Designing a minibinder against a Corynebacterium diadenosine tetraphosphate hydrolase

The target is diadenosine tetraphosphate hydrolase, a nucleotide-cleaving enzyme from Corynebacterium.

Target sequence: MSSVFTKIINGELPARFVYRDEKCVAFLSIEPLRYGHTLVVPVQEVDKWTDLDPETWAHLNAIAQEIGGAISTAFDTPRAGYIIAGFDVPHTHIHLFPAEKMEDYDFTKAFAADATDPAAMDEAAARIRQHLGTDEEGYRS

Starting binder, 87 residues: MEYVAVFKPGKGGYVSVYLYDLETGELESFLDSYSVEEIKRWAERLAERTDNPRVRRYLEALVEAPEGATAEEFAERARRAFEEIFR

Predicted starting complex, target first:
């Protein structure tokens, strides 16, 4: 049975993509710590990041580094946060989010999905895409 | 387990998307909200790729919503298509 992230990757579920290539995608979290909270996800459905082959892991992090830079710039924060947790969906995903202080890392304070403003979500995705040079499907133009 | 997206009017002219579990007949939790145009683009892409003729028919009905449809008009069309196809 495929994960919810594999369904998003395959287009079976909608998402706000900001990046896509043959090995990974990135899209906004629906329960963001802050607007701009992005998940970077390998196309390969591997539960634990410690089980990824080295080439996939290296690529995932090269893309995460680029997206993290775009996030901190687009939201004018001193940092982009980086967390791998992995208890909710058994498919490796890196959390990247705008970060100003340690409280921004507290998942108990994340927005519930129905508490986000969809216009703010659209704008967050658009800002990140602009900094990455990607289209609405996450492809570089 | 098989899901389809179902739709209700949301805040600010956006459409709220929920997952419906075809096996249990239960509406699952809220997924996210999108503009009508974003949902139509997503539906069009998926209709071209799906192997399930009932899902394709449903997605095609979503795509046929008129240009400029409000969230309320879109959600009502989607509800009728869902009832006809999956009910």

The site centers on a target loop running from Gly11 to Arg16, which offers exposed backbone and the nonpolar side chains of Leu13 and Pro14. Around it lie the target's Lys7, Asn10 and Ile30, a stretch from Ala113 to Asp122, and the acidic pair Glu136 and Glu137. The binder meets this surface with its sheet and first helix.

All complexes here are computed models, and every binding outcome is predicted from them rather than measured. Each step edits the baseline, meaning the best binder so far.

Step 1 makes E38H in the binder's first helix, where Glu38 sits near another negative charge, target Asp122. Predicted affinity is higher, and this becomes the baseline. The histidine hydrogen-bonds to the backbone of target Ala15 and rests against Arg16. It probably helps in two ways, by removing repulsion and by adding contact with the loop.

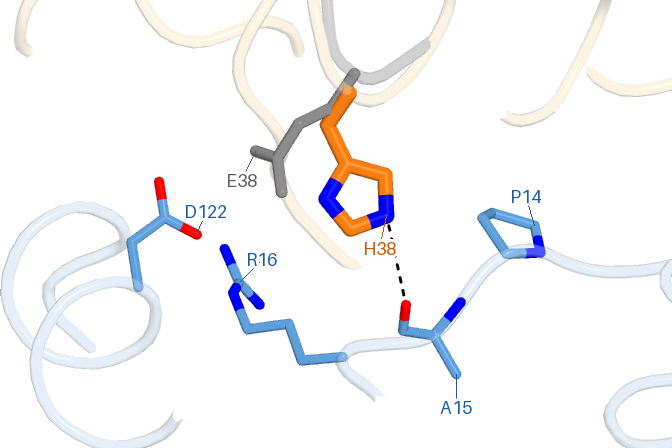
E38H near target Pro14, Ala15, Arg16 and Asp122, with the old side chain gray, the new one orange and target residues blue. Here and below, any dashes link polar atoms that lie close in one sampled model; a bond that most other predictions lack is treated as absent in the text.

Step 2 tries Y34D in the third strand. Binder Tyr34 lies against target Pro14, Ala15 and Arg16 and hydrogen-bonds to the Pro14 backbone. The variant is predicted to bind far worse and is dropped. No reliable bound arrangement emerges. Aspartate likely covers too little of this patch, and burying its charge beside a proline would be costly.

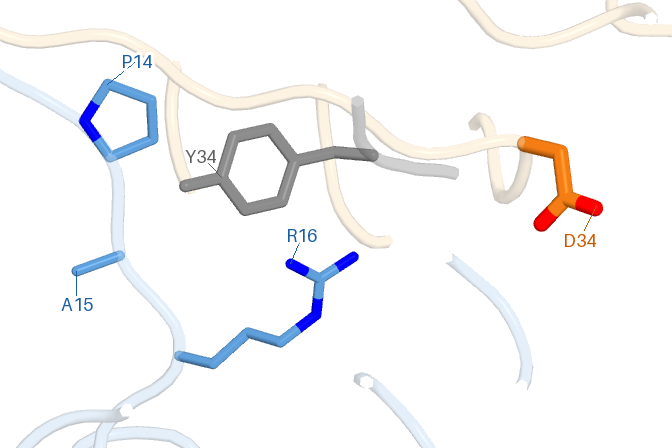
Y34D laid onto the earlier design's pose, beside target Pro14, Ala15 and Arg16.

Step 3 combines M1Y/S33Y/W42N/R49K. Binder Met1 has no stable partner, while Ser33 touches target Pro118 and bonds through its backbone to Arg16. Binder Trp42 covers target Glu12, Leu13 and Pro14 and hydrogen-bonds to the Gly11 backbone, as binder Arg49 does to that of Asn10.

The set comes out far behind in the prediction. Tyrosines 1 and 33 reach target Met1 and Asp114, but the lysine only grazes Asn10. The asparagine keeps the Gly11 bond yet covers only Pro14. Losing tryptophan's broad face is a plausible cause, though the edits cannot be separated.

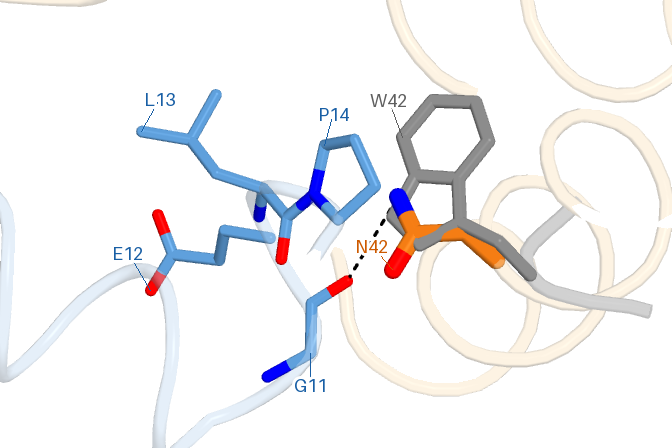
W42N beside target Gly11, Glu12, Leu13 and Pro14.

Step 4 makes Y34P/H38I/W42I/R45N. Binder Tyr34, His38 and Trp42 all hold the central loop, and Arg45 forms a salt bridge with target Glu137. Predicted affinity is far lower, and the binder cannot be placed with confidence. Several contacts are probably lost together, and proline, lacking a backbone NH, may also disrupt the strand.

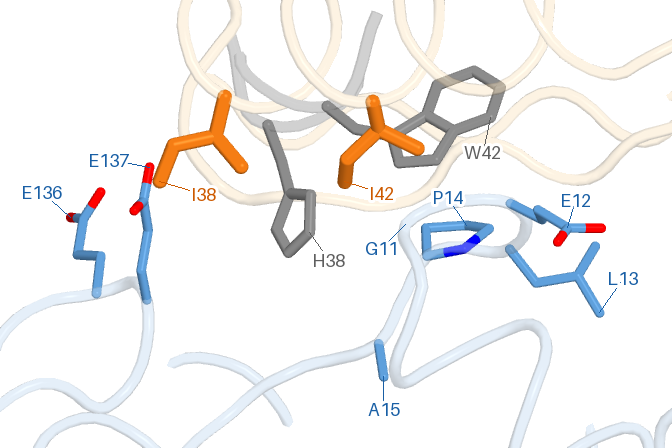
W42I and H38I with target Gly11 through Ala15, Glu136 and Glu137.

Step 5 tests Y14R/L31N/Y34P/L46R. Binder Tyr14, in the second strand, lies on target Pro118, Ala119 and Asp122, hydrogen-bonding to the last. Binder Leu31 and Tyr34 share target Pro14, and helix residue Leu46 touches target Glu12.

This variant is predicted to bind far worse. The binder shifts, losing the backbone bond from its Ser33 to target Arg16. The arginines bond to target backbone at Asp114, Thr116 and Gly11, but positions 31 and 34 make only glancing contact. The new bonds apparently cannot make up for the disturbed packing.

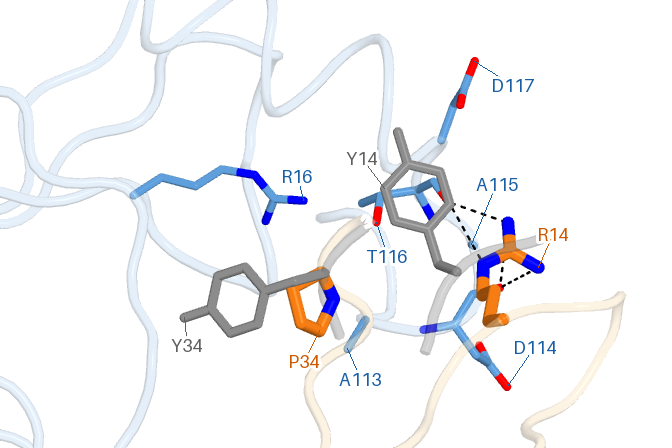
Y14R and Y34P near target Arg16 and Ala113 through Asp117, with the old binder laid onto the new pose.

Step 6 is L31I, at the third-strand leucine that touches target Pro14. Predicted affinity is about unchanged, so the baseline stays. Isoleucine leaves Pro14 and merely brushes target Ile30, suggesting that the original contact contributes little.

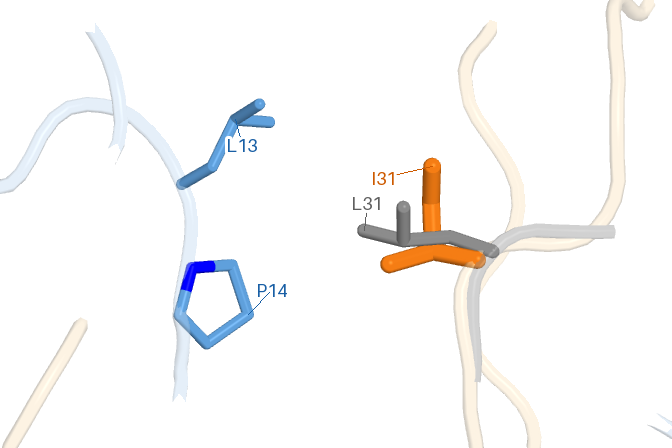
L31I beside target Leu13 and Pro14.

Step 7 makes R49N, replacing the helix arginine that bonds to the backbone of target Asn10. It comes out level in the prediction and is not kept. The shorter asparagine has no lasting contact. The lost bond may be worth little because water can replace it and a long side chain gives up freedom to form it.

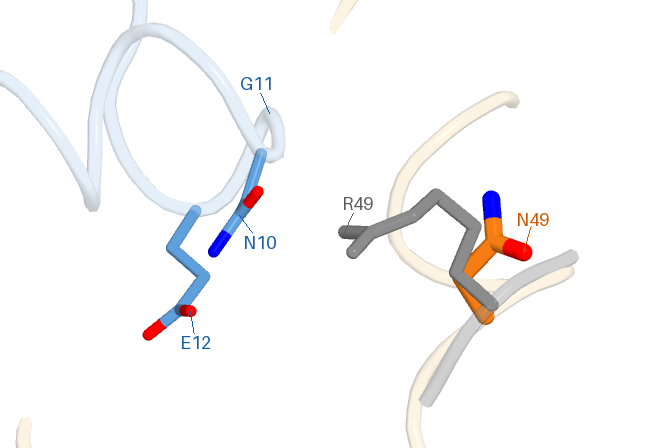
R49N near target Asn10, Gly11 and Glu12.

Step 8 tries S29A at a third-strand position with no consistent target contact. Predicted binding is much the same, and serine stays. Alanine finds no partner either. Elsewhere, the two chains' Met1 residues meet and binder Leu31 leaves target Pro14, with no evident net effect.

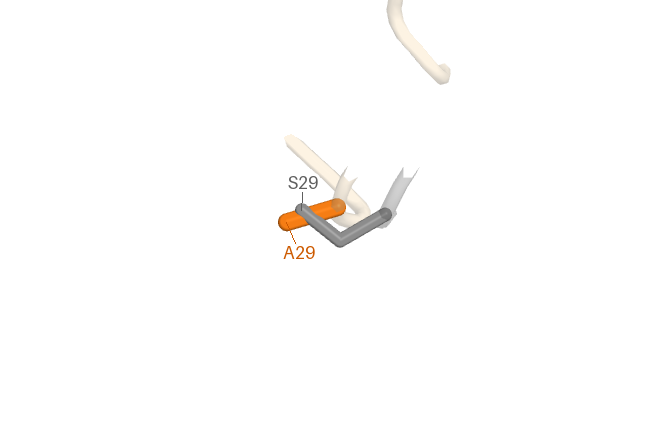
S29A, with no target residue close enough to draw.

Step 9 makes D32G in the same strand, where binder Asp32 forms a salt bridge with target Arg16 and touches Ile30. The variant is predicted to bind better and becomes the baseline. Glycine hardly reaches Ile30, but other contacts rearrange. Binder Tyr3 meets target Met1, binder Leu31 moves from target Pro14 to Leu13, and binder Ile39 reaches Pro14. Meanwhile binder Tyr34 loses its hydrogen bond and His38 leaves target Arg16. Removing the side chain may let the sheet settle more favorably over the loop, even at the price of a salt bridge.

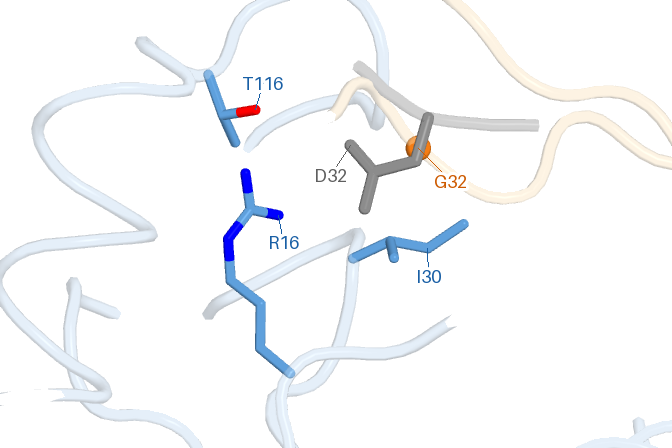
D32G with target Arg16, Ile30 and Thr116.

Step 10 is E48R, reversing a helix charge that does not engage the target. Predicted affinity holds about steady, and the baseline stands. Arginine also stays clear of the target, which likely explains the indifference.

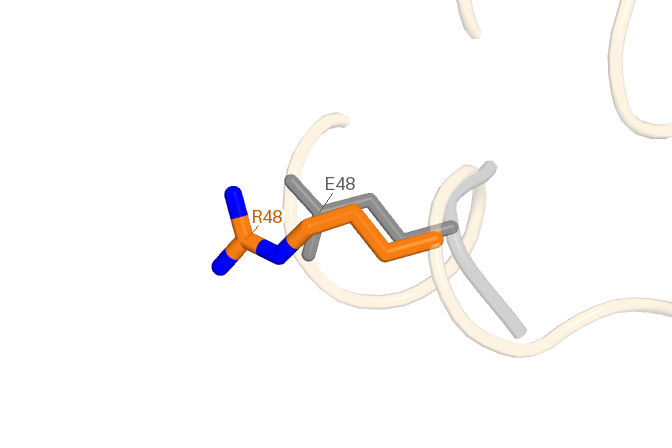
E48R, with no target residue within drawing range.

Step 11 combines Y3F/F30I/W42L/R49S. Binder Tyr3 touches target Met1 and Lys7, and binder Phe30 touches target Ala113 and Asp114. The tryptophan still spans the loop, and the arginine bonds to target Asn10.

The combination falls far behind in the prediction. Position 3 keeps its partners, position 30 retains only Ala113, and position 49 disengages. Leucine at 42 covers target Leu13 and Pro14 but loses Glu12 and the Gly11 bond, and binder Lys11 and His38 lose their bonds to target backbone. As in step 3, replacing tryptophan is a suspect, without being isolated.

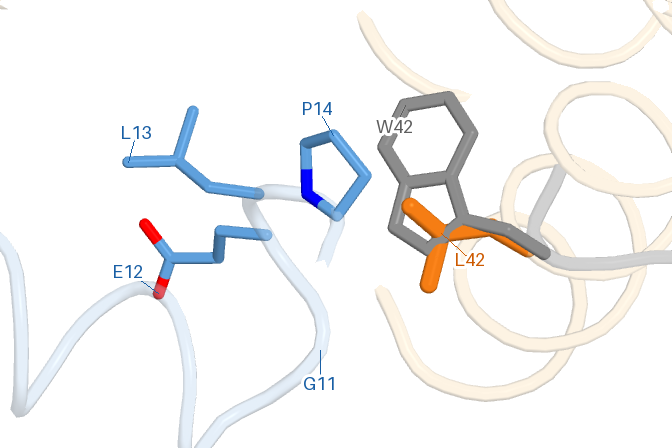
W42L against target Gly11 through Pro14.

Step 12 makes F30G/L31G/I39L/R49K. The phenylalanine rests on target Ala113 and Asp114, the leucine on Leu13 and the isoleucine on Pro14, while the arginine bonds to Asn10. The variant is predicted to bind about as well and is not adopted. Both glycines barely reach the target, positions 39 and 49 keep their partners, and binder Tyr34 regains its hydrogen bond. The side chains at 30 and 31 seem dispensable here, although the other changes could mask a cost.

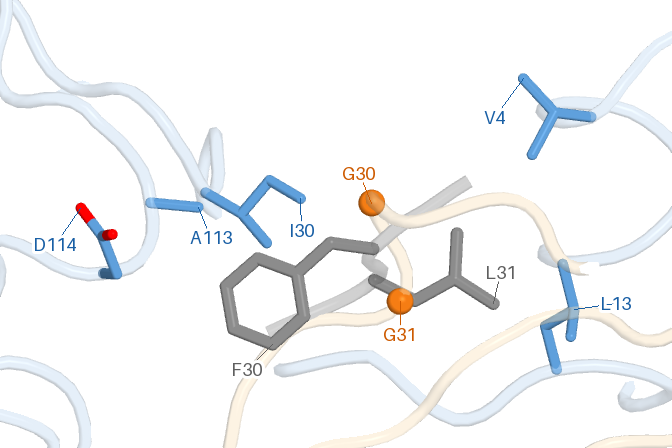
F30G and L31G near target Val4, Leu13, Ile30, Ala113 and Asp114.

Step 13 tests L31I/Y34L/E48R/T50I. Binder Leu31 touches target Leu13, and binder Tyr34 covers target Pro14, Ala15 and Arg16. Positions 48 and 50 have no regular partners.

The set comes out ahead in the prediction, and all four edits enter the baseline. Position 31 keeps Leu13, leucine at 34 holds Pro14 and Arg16, and 48 and 50 remain uninvolved. Binder Tyr3 trades target Met1 for packing and a hydrogen bond with Glu12, and binder His38 returns to Arg16. Binder Phe30 and Ile39 lose target Asp114 and Pro14, respectively. No single edit can claim the gain, but nonpolar coverage at 34 appears sufficient without a ring or hydroxyl.

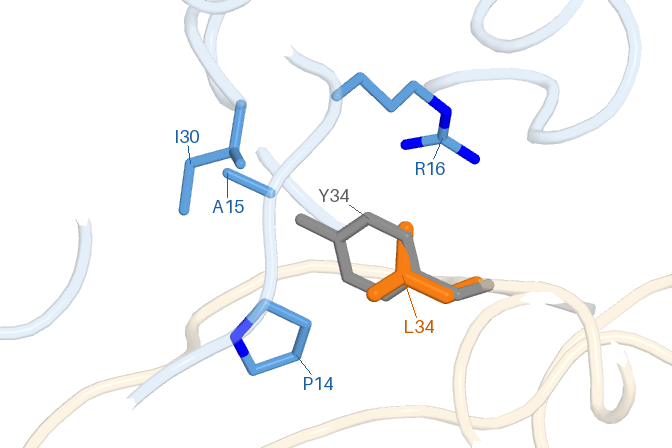
Y34L beside target Pro14, Ala15, Arg16 and Ile30.

Step 14 makes K11R/G12D/I31P/K40R. Binder Lys11, in the first strand, bonds to the backbone of target Asp114, and binder Ile31 touches target Leu13. Loop position 12 and helix position 40 make no sustained contact.

Predicted affinity is far lower. Arginine at 11 switches to target Thr116 and Pro118, and position 40 stays free. The new aspartate approaches target Asp117, while the proline loses Leu13. Charge repulsion and strand distortion are both plausible. Since glycine at 31 is tolerated in step 12, lost side-chain contact alone is a less likely cause.

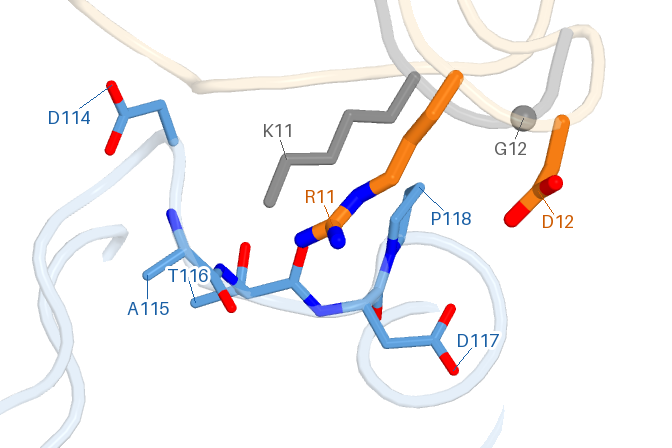
K11R and G12D along target Asp114 through Pro118.

Step 15 tries A5I in the first strand, where alanine just reaches target Leu13. The variant is predicted to bind worse, so alanine stays. Isoleucine does settle against Leu13, but binder Tyr3 loses target Lys7 and Glu12, including its hydrogen bond. The added bulk may hold the neighboring part of the strand away from the target.

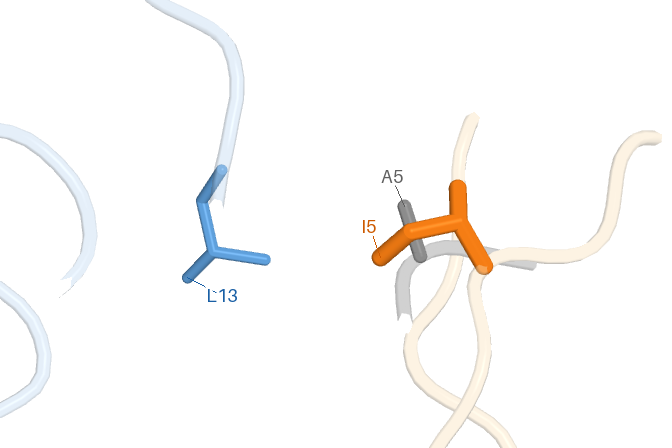
A5I beside target Leu13.

Step 16 combines Y3F/A5I/L34K/R45E. The tyrosine engages target Lys7 and Glu12, the alanine skims Leu13, the leucine covers Pro14 and Arg16, and the arginine pairs with Glu137. This comes out far behind in the prediction, with no dependable pose to inspect. A5I is already unfavorable alone. In addition, lysine would bring positive charge near target Arg16, and glutamate would face the negative Glu137.

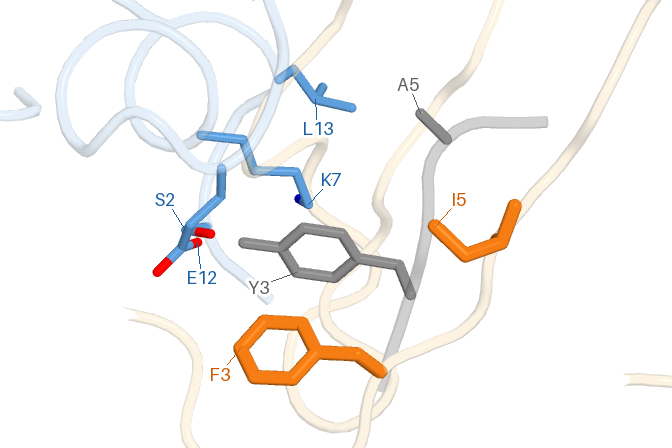
Y3F and A5I laid onto the earlier design's pose, near target Ser2, Lys7, Glu12 and Leu13.

Step 17 makes Y3F alone. Binder Tyr3 lies against target Lys7 and Glu12 and hydrogen-bonds to the latter. Predicted affinity is essentially unchanged, and the baseline stays. Phenylalanine keeps both packing contacts without the bond, so the hydroxyl seems to add little, and this edit is unlikely to explain step 16.

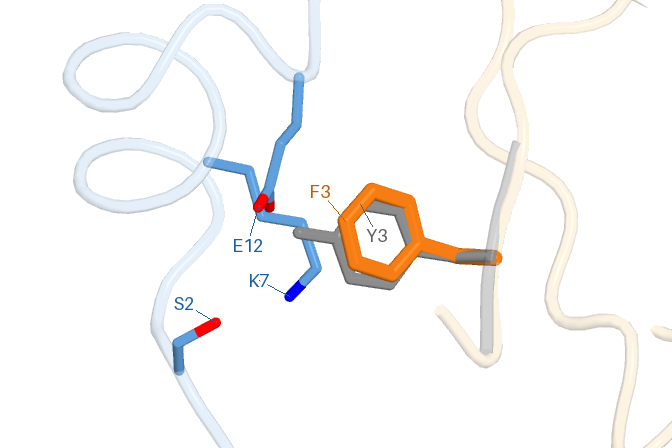
Y3F near target Ser2, Lys7 and Glu12.

The best design is the baseline from step 13, carrying L31I/D32G/Y34L/E38H/E48R/T50I. It is predicted to bind far better than the starting binder, and its interface is modeled with confidence.

Final sequence: MEYVAVFKPGKGGYVSVYLYDLETGELESFIGSLSVEHIKRWAERLARRIDNPRVRRYLEALVEAPEGATAEEFAERARRAFEEIFR

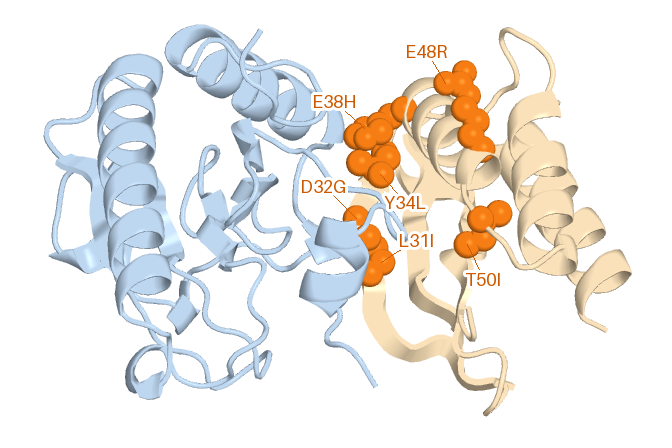
The whole final complex, with the target pale blue, the binder pale orange and side chains that differ from the start as orange spheres.

The predictions favor a binder that covers the target's Leu13 and Pro14 with nonpolar surface and hydrogen-bonds to the surrounding backbone. Binder position 34 suits a hydrophobic residue such as leucine or tyrosine, 38 favors histidine over glutamate, and 32 favors glycine over aspartate. Tryptophan at 42 looks central, although it is only ever replaced alongside other edits. At the edge, the models favor a small residue at 5 and accept either tyrosine or phenylalanine at 3.

The best model also retains binder Tyr14 against target Pro118, Ala119 and Asp122, the backbone bond from binder Ser33 to target Arg16, and salt bridges from binder Arg41 and Arg45 to target Glu136 and Glu137. None of these is tested alone. Binder positions 29, 30, 31, 48 and 49 tolerate some change.

The predictions argue against aspartate at 34 and extra bulk at 5. Less directly, they discourage lysine at 34, proline in the third strand, smaller side chains at 42, and acidic residues at 12 or 45, where they would face the target's own negative charges.